Side-chain changes in an antibody Fv against the protease Prp

Our target was the ribosomal processing cysteine protease Prp, from Eubacteriales: MTTARFFTTGSRIDAVEVTGHAGYAEEGEDIVCAAVSANLDLTSCLLADVLGLDIKTEVDDEQARIRIELPKKLDEADEMQAQNALDALMLYFVNLKARYQDFIEVMEV

Our starting Fv, with its heavy and light chains each numbered sequentially, was: VH: QVQLVQSGAEVKKPGASVKVSCKASGYTFTSLPMHWVRQAPGQGLEWMGYIIFKNSETKYNEKFKGKATMTSDTSASTAYMELSSLRSDDTAVYYCARENIWVTAIFYWGQGTTVTVSS VL: DIVMTQSPSTLSASVGDRVTITCKASQSIGHKVAWYQQKPGKAPKLLISDRSLKRSGVPSRFSGSGSGTEFTLTISSLQPDDFATYFCQQHFTYPWTFGQGTKLEIK

Nobody measured binding here; every structure and outcome came from computational prediction.

The first variant, Y to H at heavy position 27 with S to D at heavy position 31, was predicted to be a weaker binder. Heavy Y27 had only grazed target G23, and heavy S31 target D30, and neither replacement could be placed reliably. An acid beside target D30 may have been repelled, but the changes were not separated.

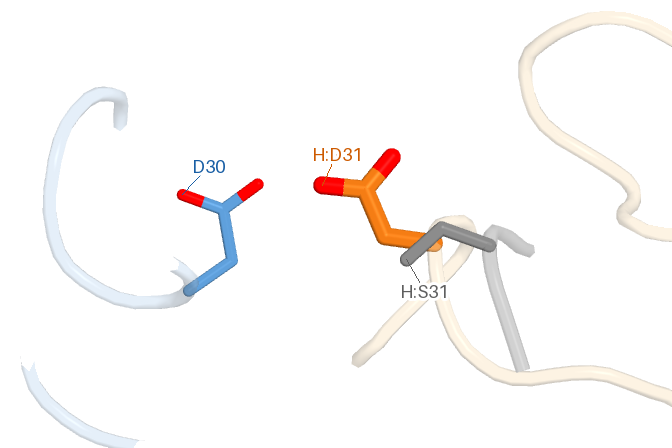
S to D at heavy position 31, with the old side chain gray, the new one orange and target D30 blue. In every panel, a dashed line is a polar contact in that particular model; the text goes by what most predictions agree on, which may be fewer bonds.

The binder was next changed by I to P at heavy position 101, and what followed was poorer predicted binding. Isoleucine had rested against target C33. Proline lay against target A64 instead, with a backbone hydrogen bond to target S37. Its rigid ring may have been a poor substitute for a branched side chain reaching the cysteine.

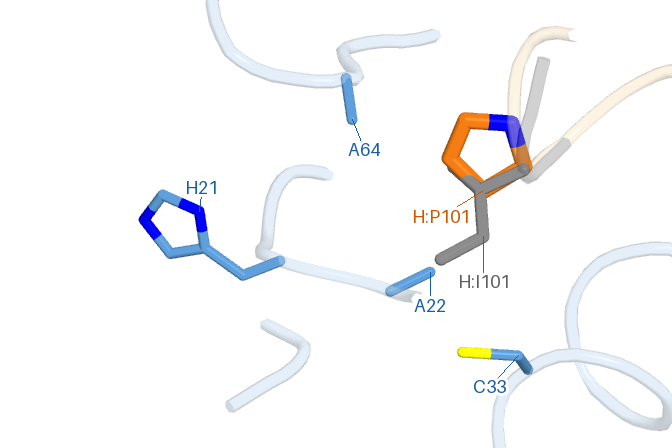
I to P at heavy position 101, with target H21, A22, C33 and A64.

With F to Y installed at heavy positions 29 and 107, the modelled binder proved inferior. Heavy F29 had covered target G23, Y24 and A25; tyrosine kept A25 and hydrogen-bonded to the backbone of target H21. Heavy 107 met target V59 and D61 either way. That cast suspicion on the lost loop packing, without isolating it.

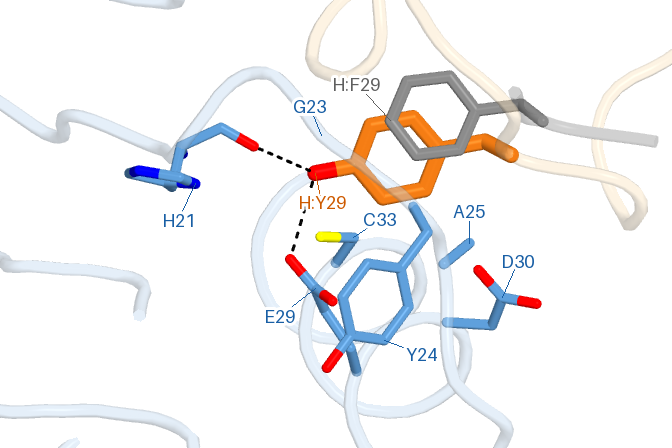
F to Y at heavy position 29, with target residues including H21, G23, Y24 and A25.

Under L to V at light position 53, predicted affinity held about steady. Leucine had touched target T57, E58, V59 and I66, while valine reached only T57 and V59, so the extra reach seemed to be worth little. The starting design remained the parent sequence.

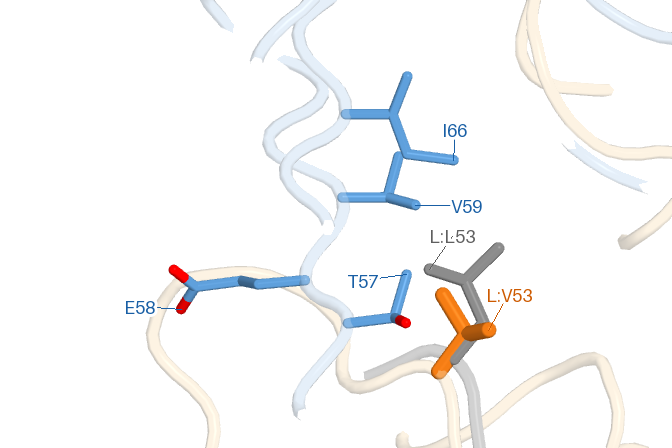
L to V at light position 53, with target T57, E58, V59 and I66.

The variant with L to A at light position 53 behaved in the prediction as an improved binder, and became the parent sequence. Alanine kept only target T57. Elsewhere, heavy W102 settled against target S37, and light H31 exchanged its hydrogen bond to target D41 for contact with C45 and a backbone hydrogen bond to D49. Less bulk beside the target strand perhaps let the Fv seat itself better.

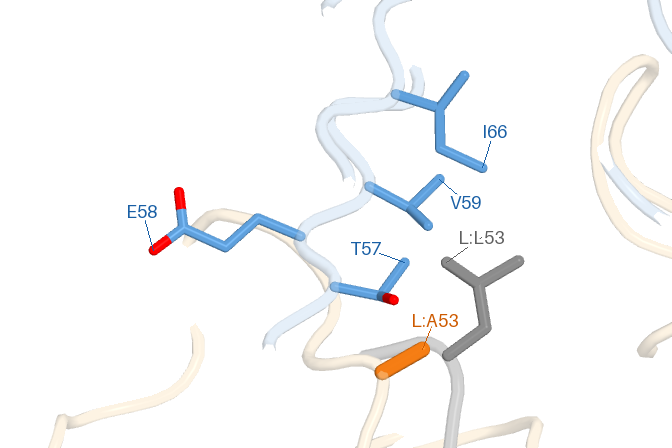
L to A at light position 53, with target T57, E58, V59 and I66.

Then came R to M at light position 51, and with it a large impairment in computed binding. The arginine, salt-bridged to target D49 at the start, by now only brushed target A48, D49 and L53. Methionine leaned on A48. Those contacts hardly explained such a loss, though a positive charge may have mattered near this acidic surface even at a distance.

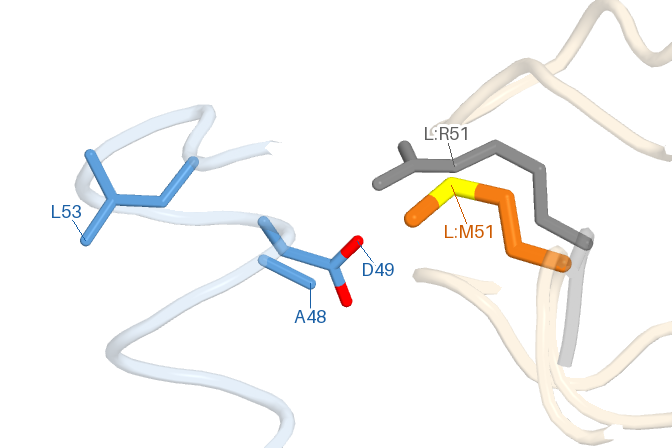
R to M at light position 51, with target A48, D49 and L53.

With T to N at heavy position 28 in place, the binder was predicted to be roughly equivalent. Threonine had hydrogen-bonded to the backbone of target G23 and A25. Asparagine bonded to G23 and Y24 and kept the packing, though it lost the main-chain pairing with G23. Either small polar residue apparently suited this loop, and threonine stayed.

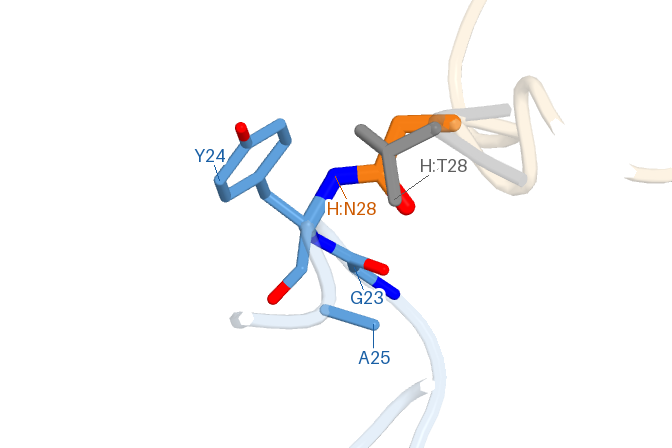
T to N at heavy position 28, with target G23, Y24 and A25.

Under W to R at heavy position 102, expected affinity fell sharply. Tryptophan had nestled among target V18, C33, V36, S37, A64, R65 and I66, hydrogen-bonding to the backbone of A64. Arginine found no dependable position, plausibly because a flexible, charged chain was ill suited to a largely nonpolar pocket.

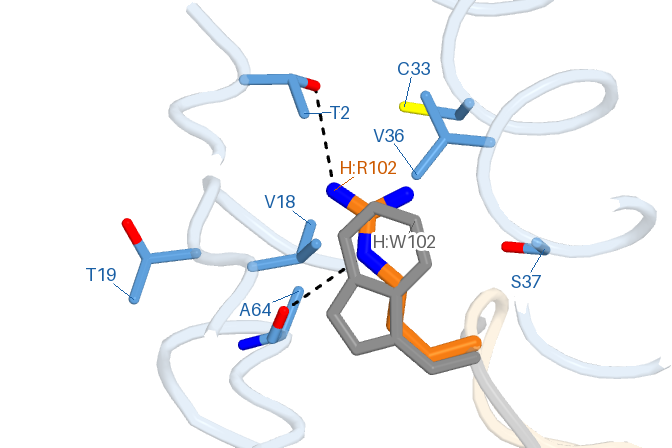
W to R at heavy position 102, with target residues including V18, C33, V36, S37 and A64.

The variant combining V to I at heavy position 103 with K to T at light position 54 was modelled as a stronger binder, and both changes entered the parent sequence. Valine had scarcely reached target V59 and I66; the longer isoleucine sat against them. Threonine kept lysine's main-chain pairing with target T57 and V59 and added a hydrogen bond to the T57 backbone. Light D50 also no longer crowded the like-charged target D41. Either change, or both, could have brought the gain.

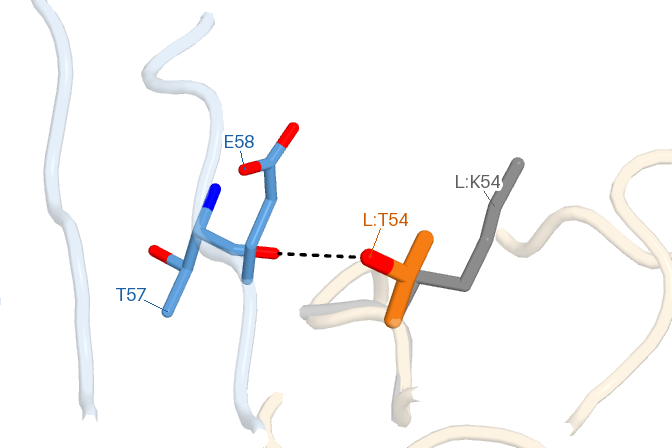
K to T at light position 54, with target T57 and E58.

The binder was then changed by W to T at heavy position 102, and predicted binding suffered badly. Tryptophan had filled its pocket and, in this parent sequence, also made a backbone hydrogen bond to target S37. Threonine had no well-defined placement, and was probably far too small to span the site.

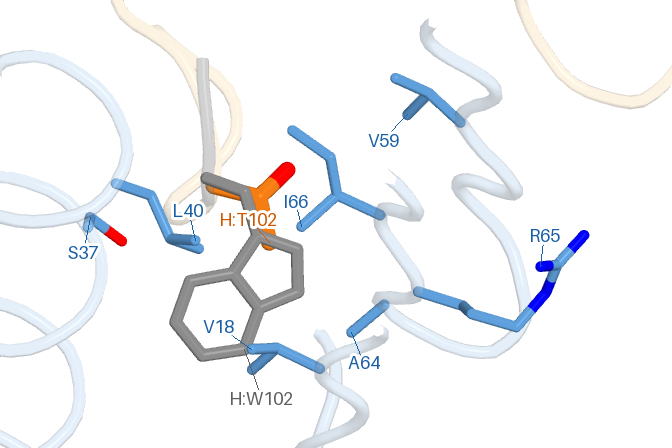
W to T at heavy position 102, with target residues including V18, S37, A64 and I66.

With I to V at heavy position 103 and A to L at light position 53 installed, the computed binder proved far inferior. Valine lost the packing on target V59 and I66, while leucine spread from target T57 onto E58 and V59. Light D50 again approached target D41, and light T54 lost its added bond to T57. These reversions fitted the earlier trends, but their shares of the loss were unknown.

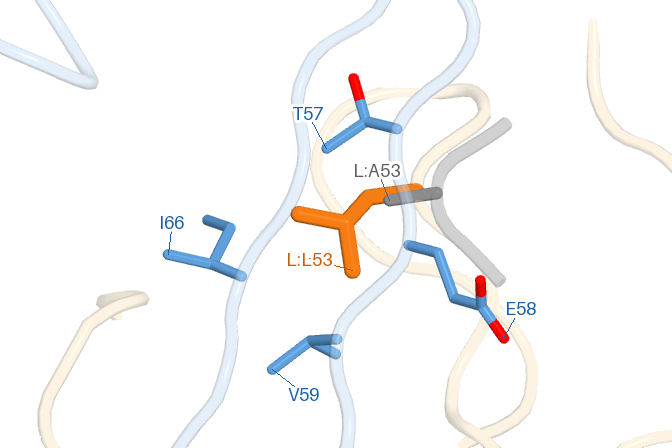
A to L at light position 53, with target T57, E58, V59 and I66.

Under W to I at heavy position 102, modelled affinity dropped steeply. Isoleucine could not be located with confidence where tryptophan had bridged target V18, C33 and I66. Being nonpolar was evidently not enough: isoleucine lacked both the broad ring and the ring NH that could bond to target A64.

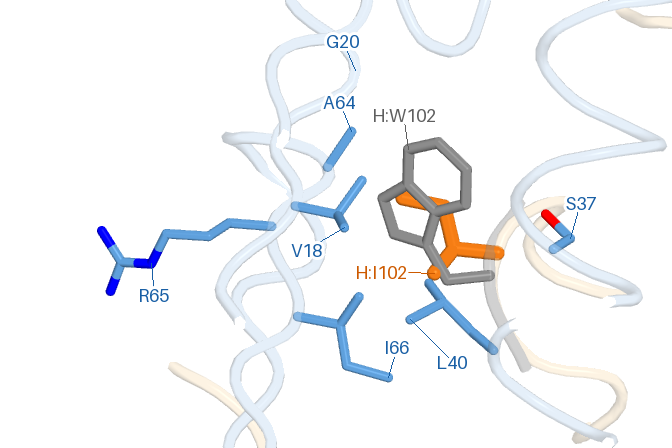
W to I at heavy position 102, with target residues including V18, S37, L40 and I66.

The variant with W to Q at heavy position 102 was predicted to be severely compromised. Of tryptophan's partners, glutamine retained only target I66. Heavy I103 also shifted from target V59 and I66 to S37, suggesting that the tryptophan had helped position its neighbour.

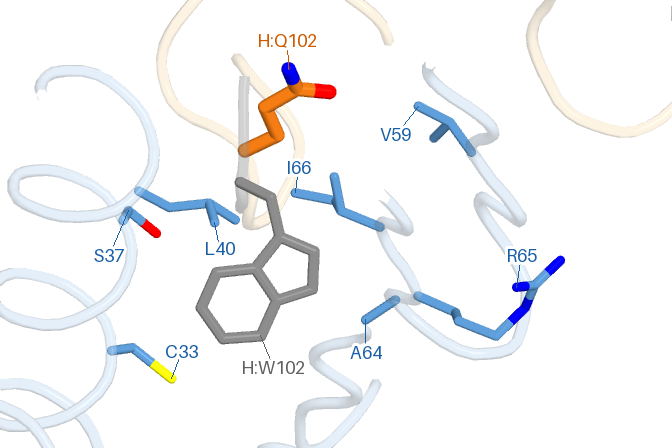
W to Q at heavy position 102, with target residues including C33, S37, V59 and I66.

Next were Y to L at heavy position 27 and Y to H at heavy position 108, and the computed result was weaker binding. Heavy Y27 had skimmed target G23, whereas leucine made no lasting contact. Histidine lay against target D61, as tyrosine had. Meanwhile heavy T28 lost hydrogen bonds to the backbone of target G23 and A25, which may have loosened its hold on that loop.

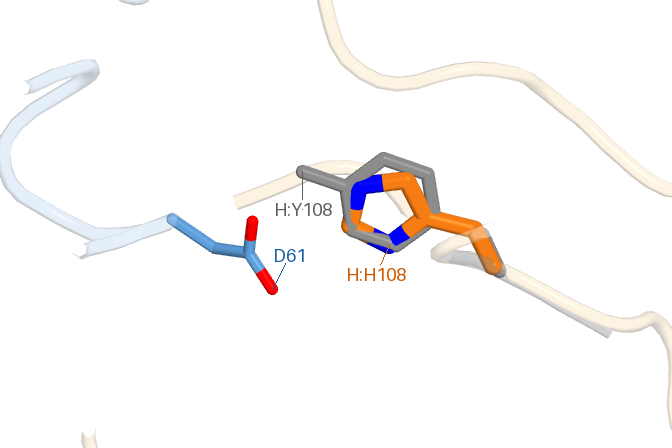
Y to H at heavy position 108, with target D61.

With only Y to H at heavy position 108 installed, the binder was again predicted to be inferior. Histidine kept the contact with target D61 and even added a hydrogen bond, yet heavy T28 lost its bonds to target G23 and A25. So this change alone could disturb that loop contact, and the local gain apparently did not compensate.

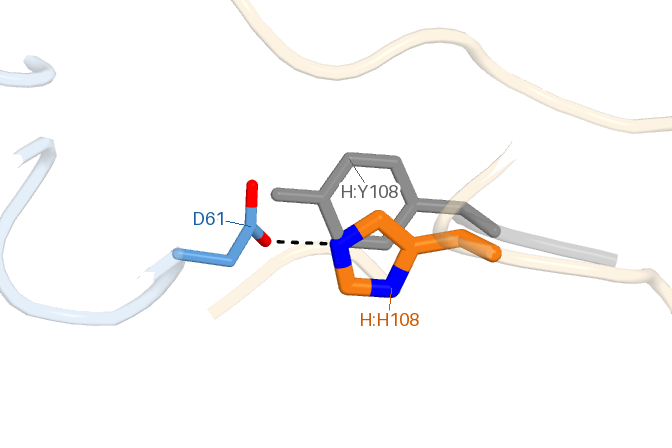
Y to H at heavy position 108, beside target D61.

Under W to Y at heavy position 102 together with T to M at light position 54, predicted affinity went far down. Tyrosine stayed in the pocket, bonding to the backbone of target G20 and A64, but lost the helix residues C33, V36 and S37. Methionine kept the main-chain pairing with target T57 and V59 but not threonine's extra bond, and light D50 drew close to target D41. Either change could have contributed.

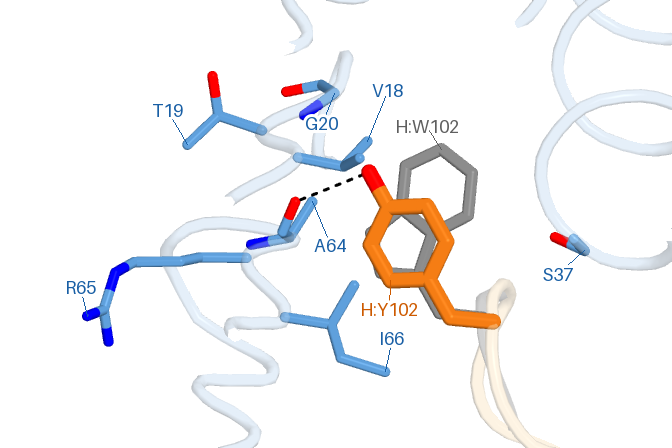
W to Y at heavy position 102, with target residues including V18, G20, A64 and I66.

The variant with A to S at light position 53 behaved in the model as a much poorer binder. Serine touched target T57 just as alanine had, so the local contacts offered no explanation. Farther off, heavy T28 lost its hydrogen bonds to target G23 and A25, hinting that a polar group here altered how the whole Fv sat.

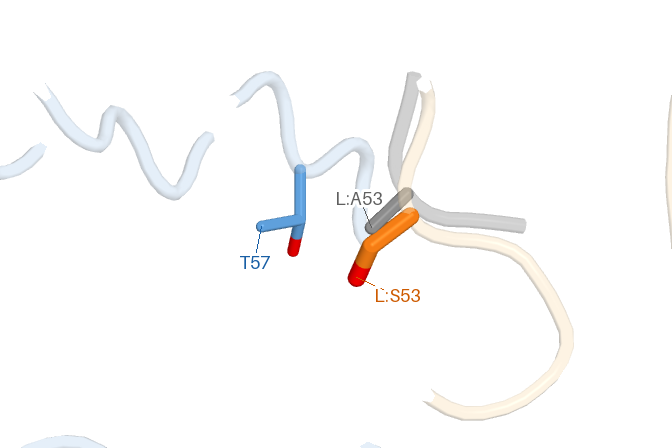
A to S at light position 53, with target T57.

The best design therefore carried V to I at heavy position 103, L to A at light position 53 and K to T at light position 54. It was predicted to bind far better than the start, with a confidently modelled interface, and its sequence was: VH: QVQLVQSGAEVKKPGASVKVSCKASGYTFTSLPMHWVRQAPGQGLEWMGYIIFKNSETKYNEKFKGKATMTSDTSASTAYMELSSLRSDDTAVYYCARENIWITAIFYWGQGTTVTVSS VL: DIVMTQSPSTLSASVGDRVTITCKASQSIGHKVAWYQQKPGKAPKLLISDRSATRSGVPSRFSGSGSGTEFTLTISSLQPDDFATYFCQQHFTYPWTFGQGTKLEIK

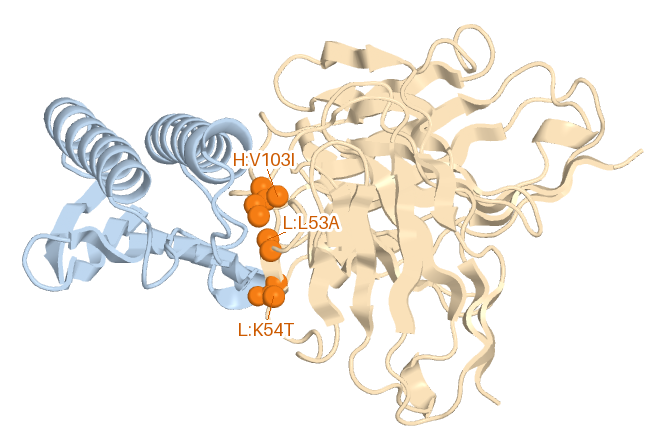
The whole final complex, with the target pale blue, the binder pale orange and side chains that differ from the start as orange spheres.

So what did Prp want from a binder? Above all, the predictions favored tryptophan at heavy 102, spanning the pocket from target C33 and V36 to V18 and I66 and bonding to the A64 backbone. They favored nonpolar isoleucines on either side, at heavy 101 and 103, and tyrosine at heavy 108 against target D61. For the target loop from G23 to A25, they accepted threonine or asparagine at heavy 28 and leaned toward phenylalanine at heavy 29.

On the light chain, they favored a small, nonpolar alanine at 53 and threonine at 54, whose backbone paired with target T57 and V59. Positive charge faced the target's acids, with light K32 at D41, light R55 at D61 and light R51 near D49. The preferences at heavy 29, heavy 103 and light 54 rested only on paired changes. The predictions argued against replacing the tryptophan, putting proline at heavy 101 or histidine at heavy 108, trading light R51 for methionine, and adding bulk or a hydroxyl at light 53.